The nanobody covers a patch of strands and neighbouring loops on a spore coat protein U domain-containing protein from Chitinophagaceae. This surface mixes glycines and serines with aromatic, aliphatic and charged side chains. All structures and binding effects described here are computed, and none comes from an experiment.

Target sequence: MKKILFAALALAGTFQMAQANTLTINNLTNCTLRCGISYYGDVMVPPGLSTYTSTPGNDISSLKLEFLAVNGSYLQLVSGITPSYSSGAGMPSPVCPTPMGYLTLSWAQASPTANATMIIF

Starting nanobody: EVQLVESGGGLVQAGGSLRLSCAASGSDIIRADSRWYRQAPGKQRELVASILLGGYTNYVDSVKGRFTISRDNAENTLYLQMNSLKPEDTAVYYCWDFIFGGGSGAYWGQGTQVTVSS

Here is the predicted structure of the unmutated complex.
């Protein structure tokens, strides 16, 4: 009788590397905007699409937008997985003109580790 | 300039409780991601708990159900409530934050000693 060969599937216990996530910003204004992105740092976000990738284990989940207002103050809006909507309506207007006269951030992210998208308008 | 200062460490009997605090100095800052780390003698610093701007929390398995991370945004203070303490929890505890401020960046506190006697 031949030996019964058990095919032992010896998958070595591999630790999955944490995946980076990506923030895609669609800046629908004609303004280049200073933003602080969680874990990523400070960036200047030009009109149109921009993409920012985190480092593994440091997933992006929030952003601060800073702008110079017509009254000479630097003001800020914060958005992320929460709060996912942030509006500058009722604040002094940005020096850089926008169609609405204020800035709005709209953020979409399914979970803290998922990829994120944000629209600035 | 942002500074992080931990307090609330000390000596406690096993089964006891401590509450750590981490005050952040500075005006017009936002703590985007806040963490507690610990380092036991002869070991690498390890993540204990984290809290994101939106209130999402995460814990290392060994502290789940015993430790609670929280934040008081009005006082700019991060907390770690530590219950049912074990000798294995003995370490220097550090707060860490990613902060939106005049420039965005990460900061460490200097640490507070927690000692749990059996």
């Amino acid at each position: 009788m031949k030996k019964i060969l058990f095919a032992a599937l010896a998958l070595a216990g591999t630790f999955q590397m944490a995946q980076a996530n990506t923030l895609t910003i669609n800046n629908l204004t004609n303004c280049t905007l200073r933003c602080g992105i969680s874990y990523y740092g400070d960036v200047m976000v030009p009109p149109g699409l921009s993409t920012y990738t985190s480092t593994p284990g440091n997933d992006i989940s929030s952003l601060k937008l800073e702008f110079l207002a017509v009254n000479g103050s630097y003001l800020q809006l914060v958005s992320g997985i929460t709060p996912s909507y942030s509006s500058g309506a009722g604040m002094p207007s940005p020096v850089c003109p926008t169609p609405m006269g204020y800035l709005t951030l709209s953020w979409a992210q399914a979970s803290p580790t998922a990829n994120a998208t944000m629209i600035i308008f | 300039e942002v500074q992080l200062v931990e307090s609330g460490g000390g000596l406690v009997q096993a089964g006891g409780s401590l509450r750590l605090s981490c005050a952040a100095s500075g005006s017009d800052i936002i703590r985007a991601d806040s963490r507690w780390y610990r380092q036991a003698p002869g070991k690498q610093r390890e993540l204990v708990a984290s809290i994101l701007l939106g209130g999402y929390t995460n814990y290392v398995d060994s502290v789940k159900g015993r430790f609670t991370i929280s934040r008081d945004n009005a006082e700019n203070t991060l907390y770690l409530q530590m219950n049912s303490l074990k000798p294995e929890d003995t370490a220097v505890y550090y707060c860490w934050d990613f902060i939106f401020g005049g420039g965005s960046g990460a900061y460490w506190g200097q640490g507070t000693q927690v000692t749990v006697s059996s």

Numbering is sequential along each chain and follows no antibody scheme. At the start, binder D33, R35, W96 and F98 gather around Y39 in a target loop. Binder F100 lies across target G36–S38 and S62–K64, while binder L52 and Y56 meet target P112.

## Design 1: I30S

The CDR1 mutation I30S is predicted to destabilize the complex greatly. I30 only grazes target Q76 and V78, yet the serine variant cannot be placed reliably. Such light contacts do not explain so large a loss.

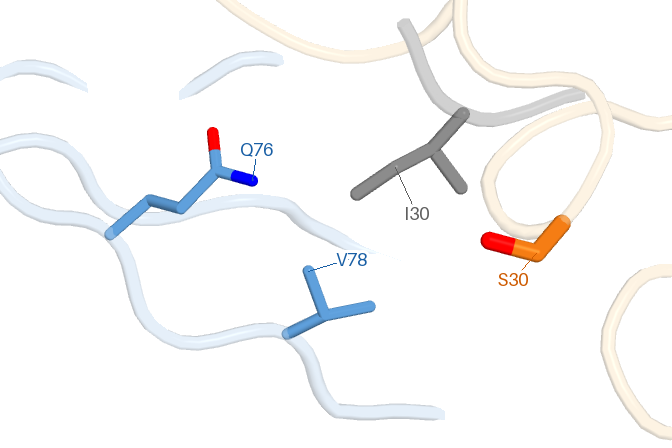
I30S, overlaid on the earlier pose near Q76 and V78, with the old side chain gray, the new one orange and target residues blue. Each close-up shows one of several predicted models, with close polar atoms joined by dashes; a bond that most other predictions lack is treated as absent in the text.

## Design 2: F98W

With F98W in CDR3, predicted binding is improved, and this design becomes the current lead. Tryptophan keeps the packing against target S38 and Y39 and extends it to Y40 and G41. Its larger ring probably helps by covering more of the strand.

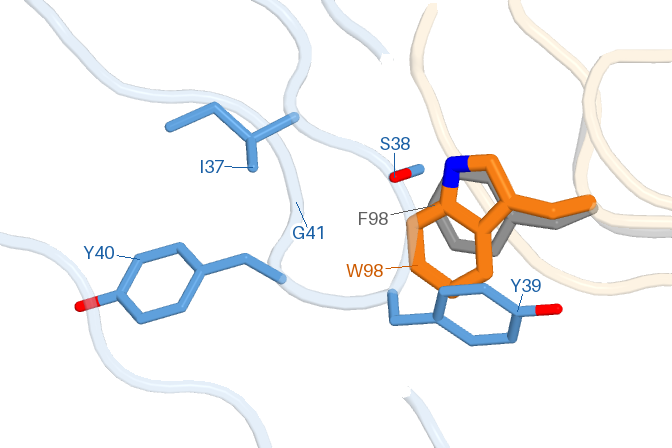
F98W beside target I37–G41.

## Design 3: L52T

L52T, in CDR2, is predicted to be helpful and joins W98 in the current lead. Leucine rests against target P112, whereas threonine only brushes P112 and S61. Less packing does not explain a gain, though a smaller, more polar residue may let neighbouring side chains settle better.

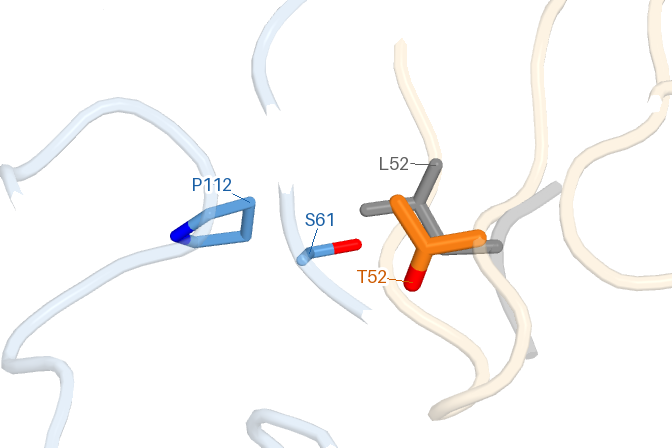
L52T near target S61 and P112.

## Design 4: Y56L

Y56L, also in CDR2, comes out far behind in the prediction. Tyrosine lies against target I81 and P112, but leucine finds no lasting contact. Binder R35 also loses its hydrogen bonds to target N58 and the G57 backbone, and binder L53 leaves target S62. The broad ring may therefore brace the wider interface.

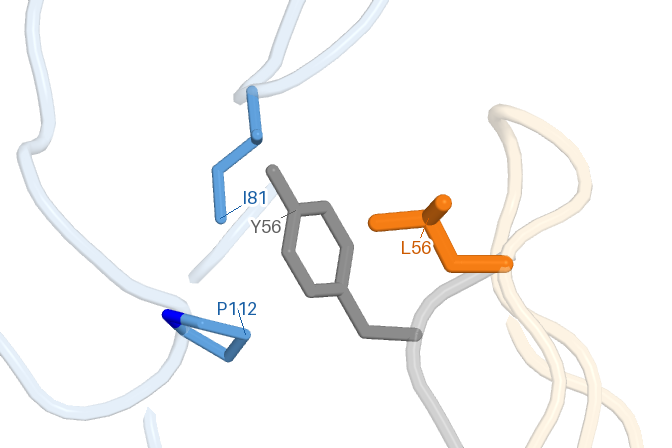
Y56L with target I81 and P112.

## Design 5: W98H

W98H in CDR3 sharply reduces predicted binding. Tryptophan spans target S38–G41, while histidine yields no dependable model of the complex. Its smaller, more polar ring is probably a poor substitute as a packing surface.

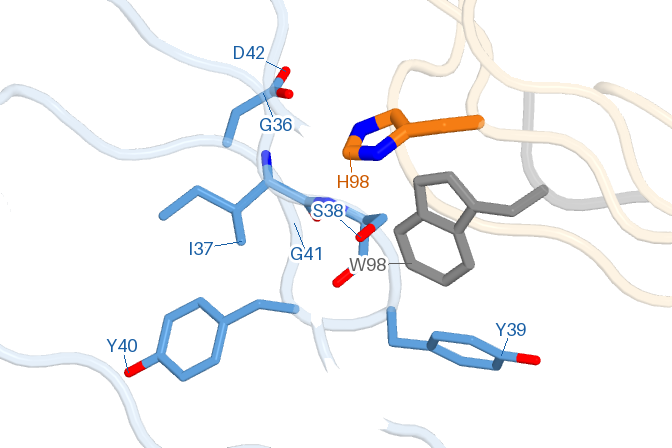
W98H alongside target G36–D42.

## Design 6: Y56F, F100N and G102D

Together, Y56F in CDR2 and F100N and G102D in CDR3 are predicted to be very harmful. No convincing bound arrangement emerges. The mutations remove a hydroxyl from the ring on target I81 and P112, replace the ring spanning target G36–S38 and S62–K64, and add charge where the binder backbone hydrogen-bonds to target R34. Their effects cannot be separated.

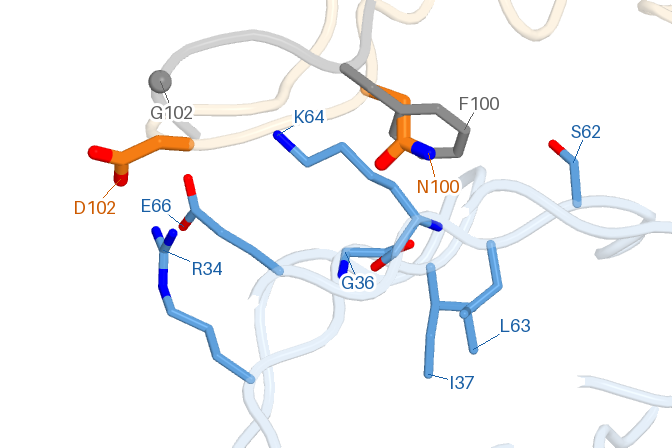
F100N and G102D on the earlier pose, with target residues including R34, I37 and K64.

## Design 7: D33E, Y56D and G103S

D33E, Y56D and G103S, one in each CDR, leave this design far behind in the prediction. E33 retains the hydrogen bond and packing with target Y39, and S103 skims target D42 but no longer R34. D56 loses target I81 and P112, while binder R35 loses its packing on target Y39 and its bonds to G57 and N58. The resemblance to Y56L suggests, without proving, that the missing ring contributes.

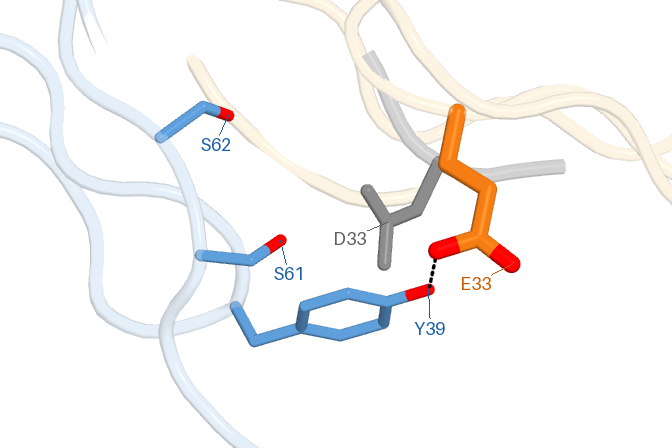
D33E near target Y39, S61 and S62.

## Design 8: G54P

The CDR2 mutation G54P is predicted to destabilize the complex severely. Glycine makes only glancing contact with target T82, but with proline the binder's placement becomes uncertain. The loop may need a backbone shape that proline cannot adopt.

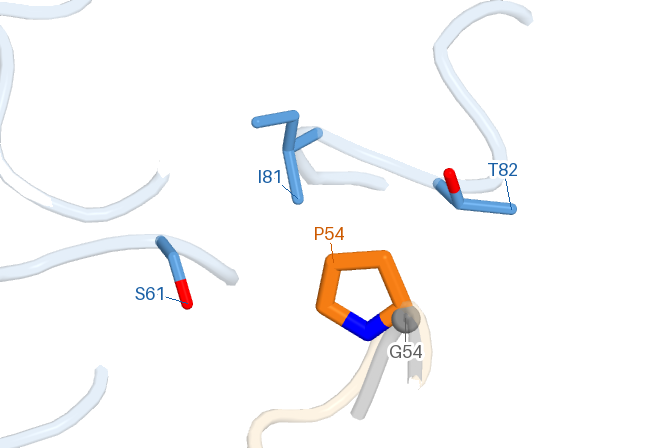
G54P overlaid on the earlier pose near target S61, I81 and T82.

## Design 9: W98Y

Predicted binding is greatly reduced by W98Y in CDR3. The packing along target S38–G41 gives way to a complex that cannot be modelled with confidence. Because phenylalanine is accepted here, the added hydroxyl is the likely difficulty, perhaps lacking room or a hydrogen-bond partner.

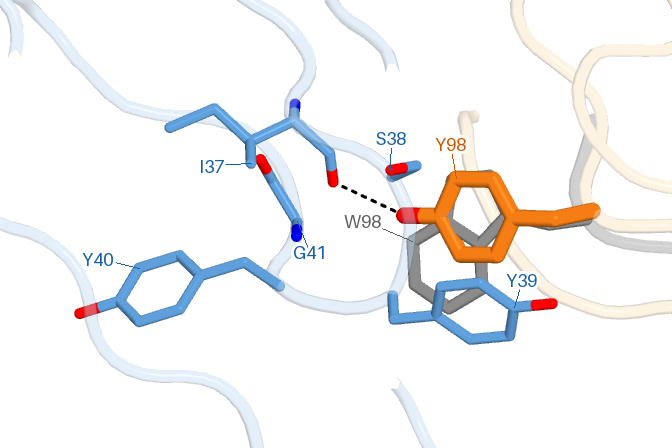
W98Y beside target I37–G41.

## Design 10: R31I, W98F and G105R

Combining R31I in CDR1 with W98F and G105R in CDR3 is predicted to stabilize the complex. All three join T52 in the current lead. The restored F98 covers target I37–Y39 instead of S38–G41, and positions 31 and 105 make no persistent target contact before or after. The contacts do not explain the gain, and no single mutation can be credited.

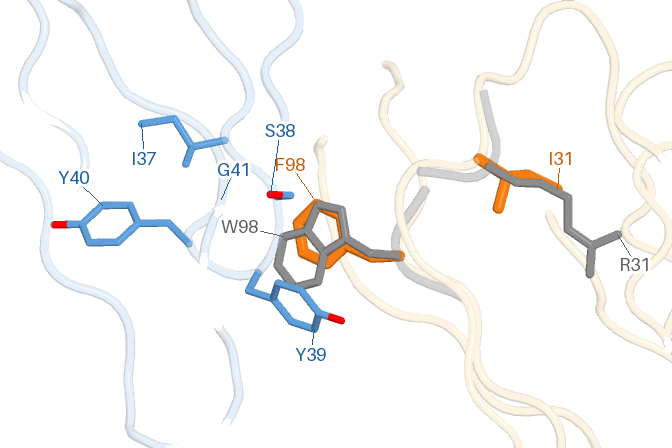
W98F and R31I, with target I37–G41.

## Design 11: G54D

G54D in CDR2 is predicted to be strongly harmful. Glycine sits lightly against target T82, while aspartate leaves no reliable bound position. This suggests that the restriction goes beyond proline's rigidity to a need for space or for glycine's backbone freedom.

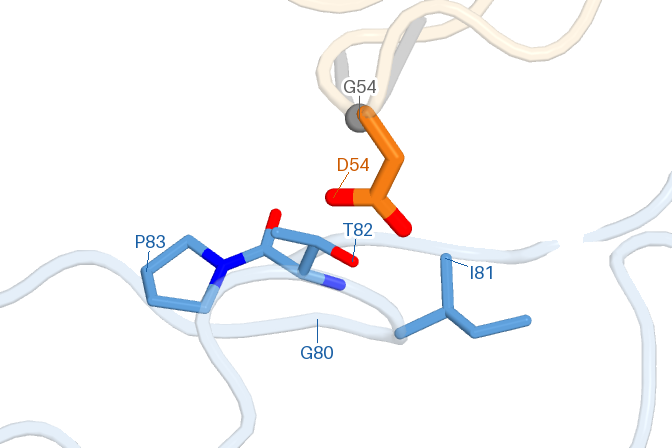
G54D on the earlier pose beside target G80–P83.

## Design 12: G101N

With G101N in CDR3, predicted binding is essentially unchanged, and the current lead keeps glycine. Both residues hydrogen-bond to target K64 through their backbone, which probably explains why the added side chain matters little.

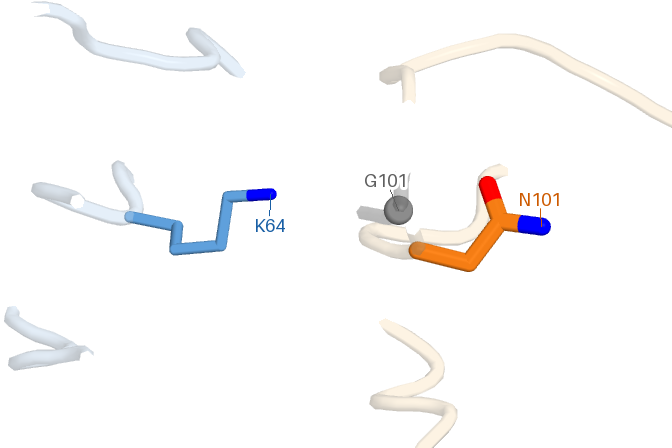
G101N next to target K64.

## Design 13: R35Y, G54H and F100H

R35Y, G54H and F100H, spread over the three CDRs, come out far behind in the prediction. In the current lead, R35 hydrogen-bonds to target Y39, G57 and N58, G54 grazes target T82, and F100 covers the strands around target I37 and L63. The variant has no trustworthy placement, and any of the mutations could be responsible.

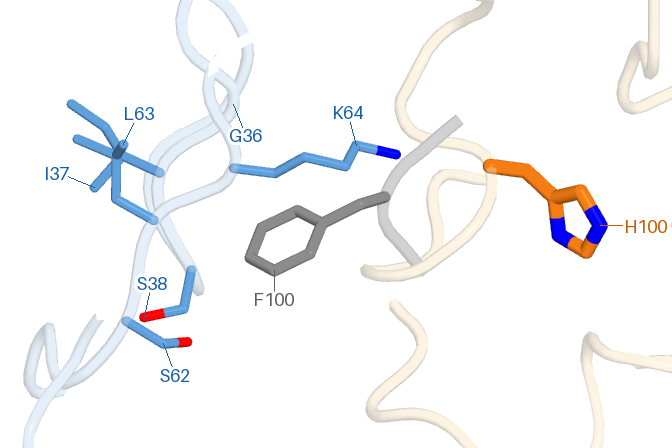
F100H with target G36–S38 and S62–K64.

## Design 14: G54L

G54L in CDR2 greatly reduces predicted binding. Where glycine brushes target T82, leucine leaves the complex poorly defined. Rigid, charged and hydrophobic replacements thus fare alike, pointing to a tight space or a backbone turn suited to glycine.

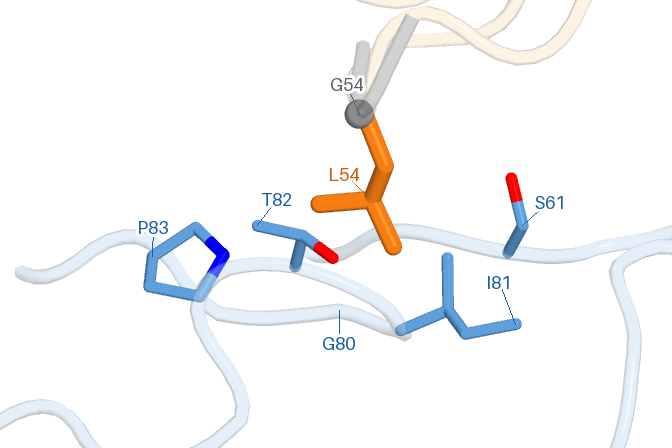
G54L overlaid on the earlier pose near target S61 and G80–P83.

## Design 15: D33I

The CDR1 mutation D33I is predicted to be harmful, though less so than the other losses. Isoleucine still lies against target Y39 but cannot form aspartate's hydrogen bond to it. Packing alone seems insufficient to replace that polar link.

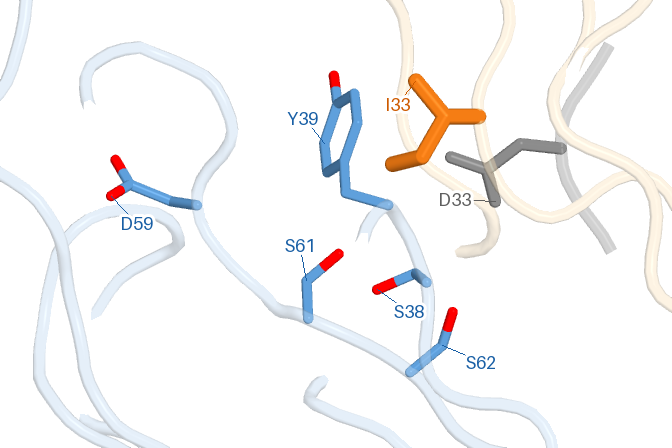
D33I among target S38, Y39, D59, S61 and S62.

## Design 16: R35M, Y56F and G101A

R35M, Y56F and G101A, again one per CDR, are predicted to destabilize the complex greatly. No clear binding mode remains. Methionine cannot reproduce arginine's hydrogen bonds to target Y39, G57 and N58, a plausible cause. However, neither Y56F at target I81 and P112 nor G101A at target K64 is tested alone, so both may contribute.

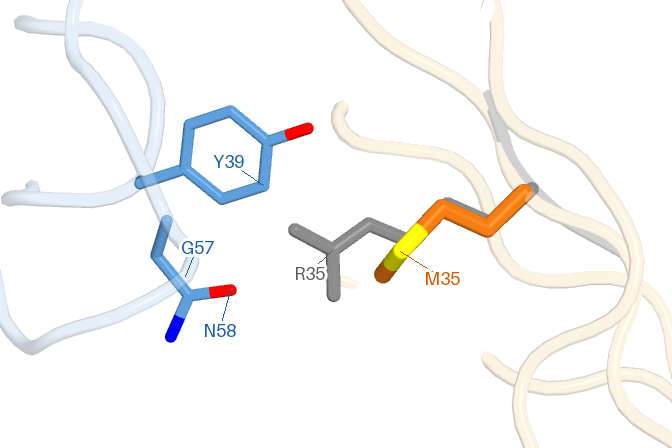
R35M near target Y39, G57 and N58.

## The resulting nanobody and its interface

Design 10 is the best overall and comes out far ahead of the start in the prediction, with a confidently modelled interface. It carries R31I, L52T and G105R, with position 98 back at phenylalanine.

Final sequence: EVQLVESGGGLVQAGGSLRLSCAASGSDIIIADSRWYRQAPGKQRELVASITLGGYTNYVDSVKGRFTISRDNAENTLYLQMNSLKPEDTAVYYCWDFIFGGGSRAYWGQGTQVTVSS

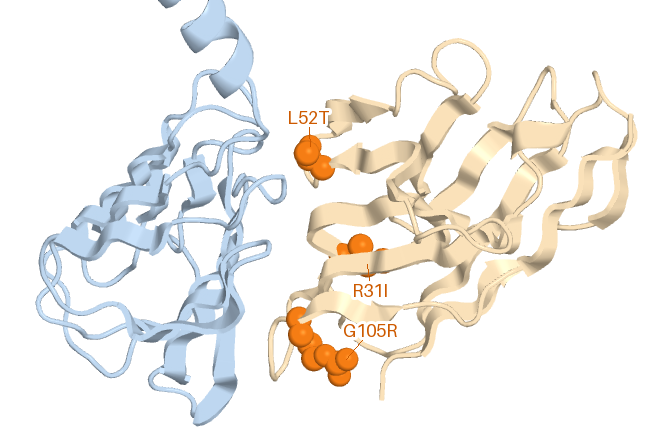
The final complex, with the target pale blue, the binder pale orange and side chains that differ from the start as orange spheres.

The predictions favor a binder that surrounds target Y39 with both polar and aromatic partners. Binder D33 and R35 supply hydrogen bonds, with R35 also reaching target G57 and N58, while W96 and F98 supply packing. Position 98 suits a largely hydrophobic ring, phenylalanine or tryptophan. Binder F100 covers the adjacent strands, Y56 sets its ring against target I81 and P112, and L53 meets target S62. Further hydrogen bonds join the binder backbone at 101 to target K64, and binder S104 to target D42.

At the margins, the predictions favor threonine over leucine at binder position 52, isoleucine over serine at 30, and glycine at 54, despite their light contacts. They argue against histidine or tyrosine at 98, removing the ring at 56, giving up the hydrogen bond at 33, and adding a side chain at 54. R35 and F100 also appear worth keeping, although their replacements are seen only in combination with other mutations.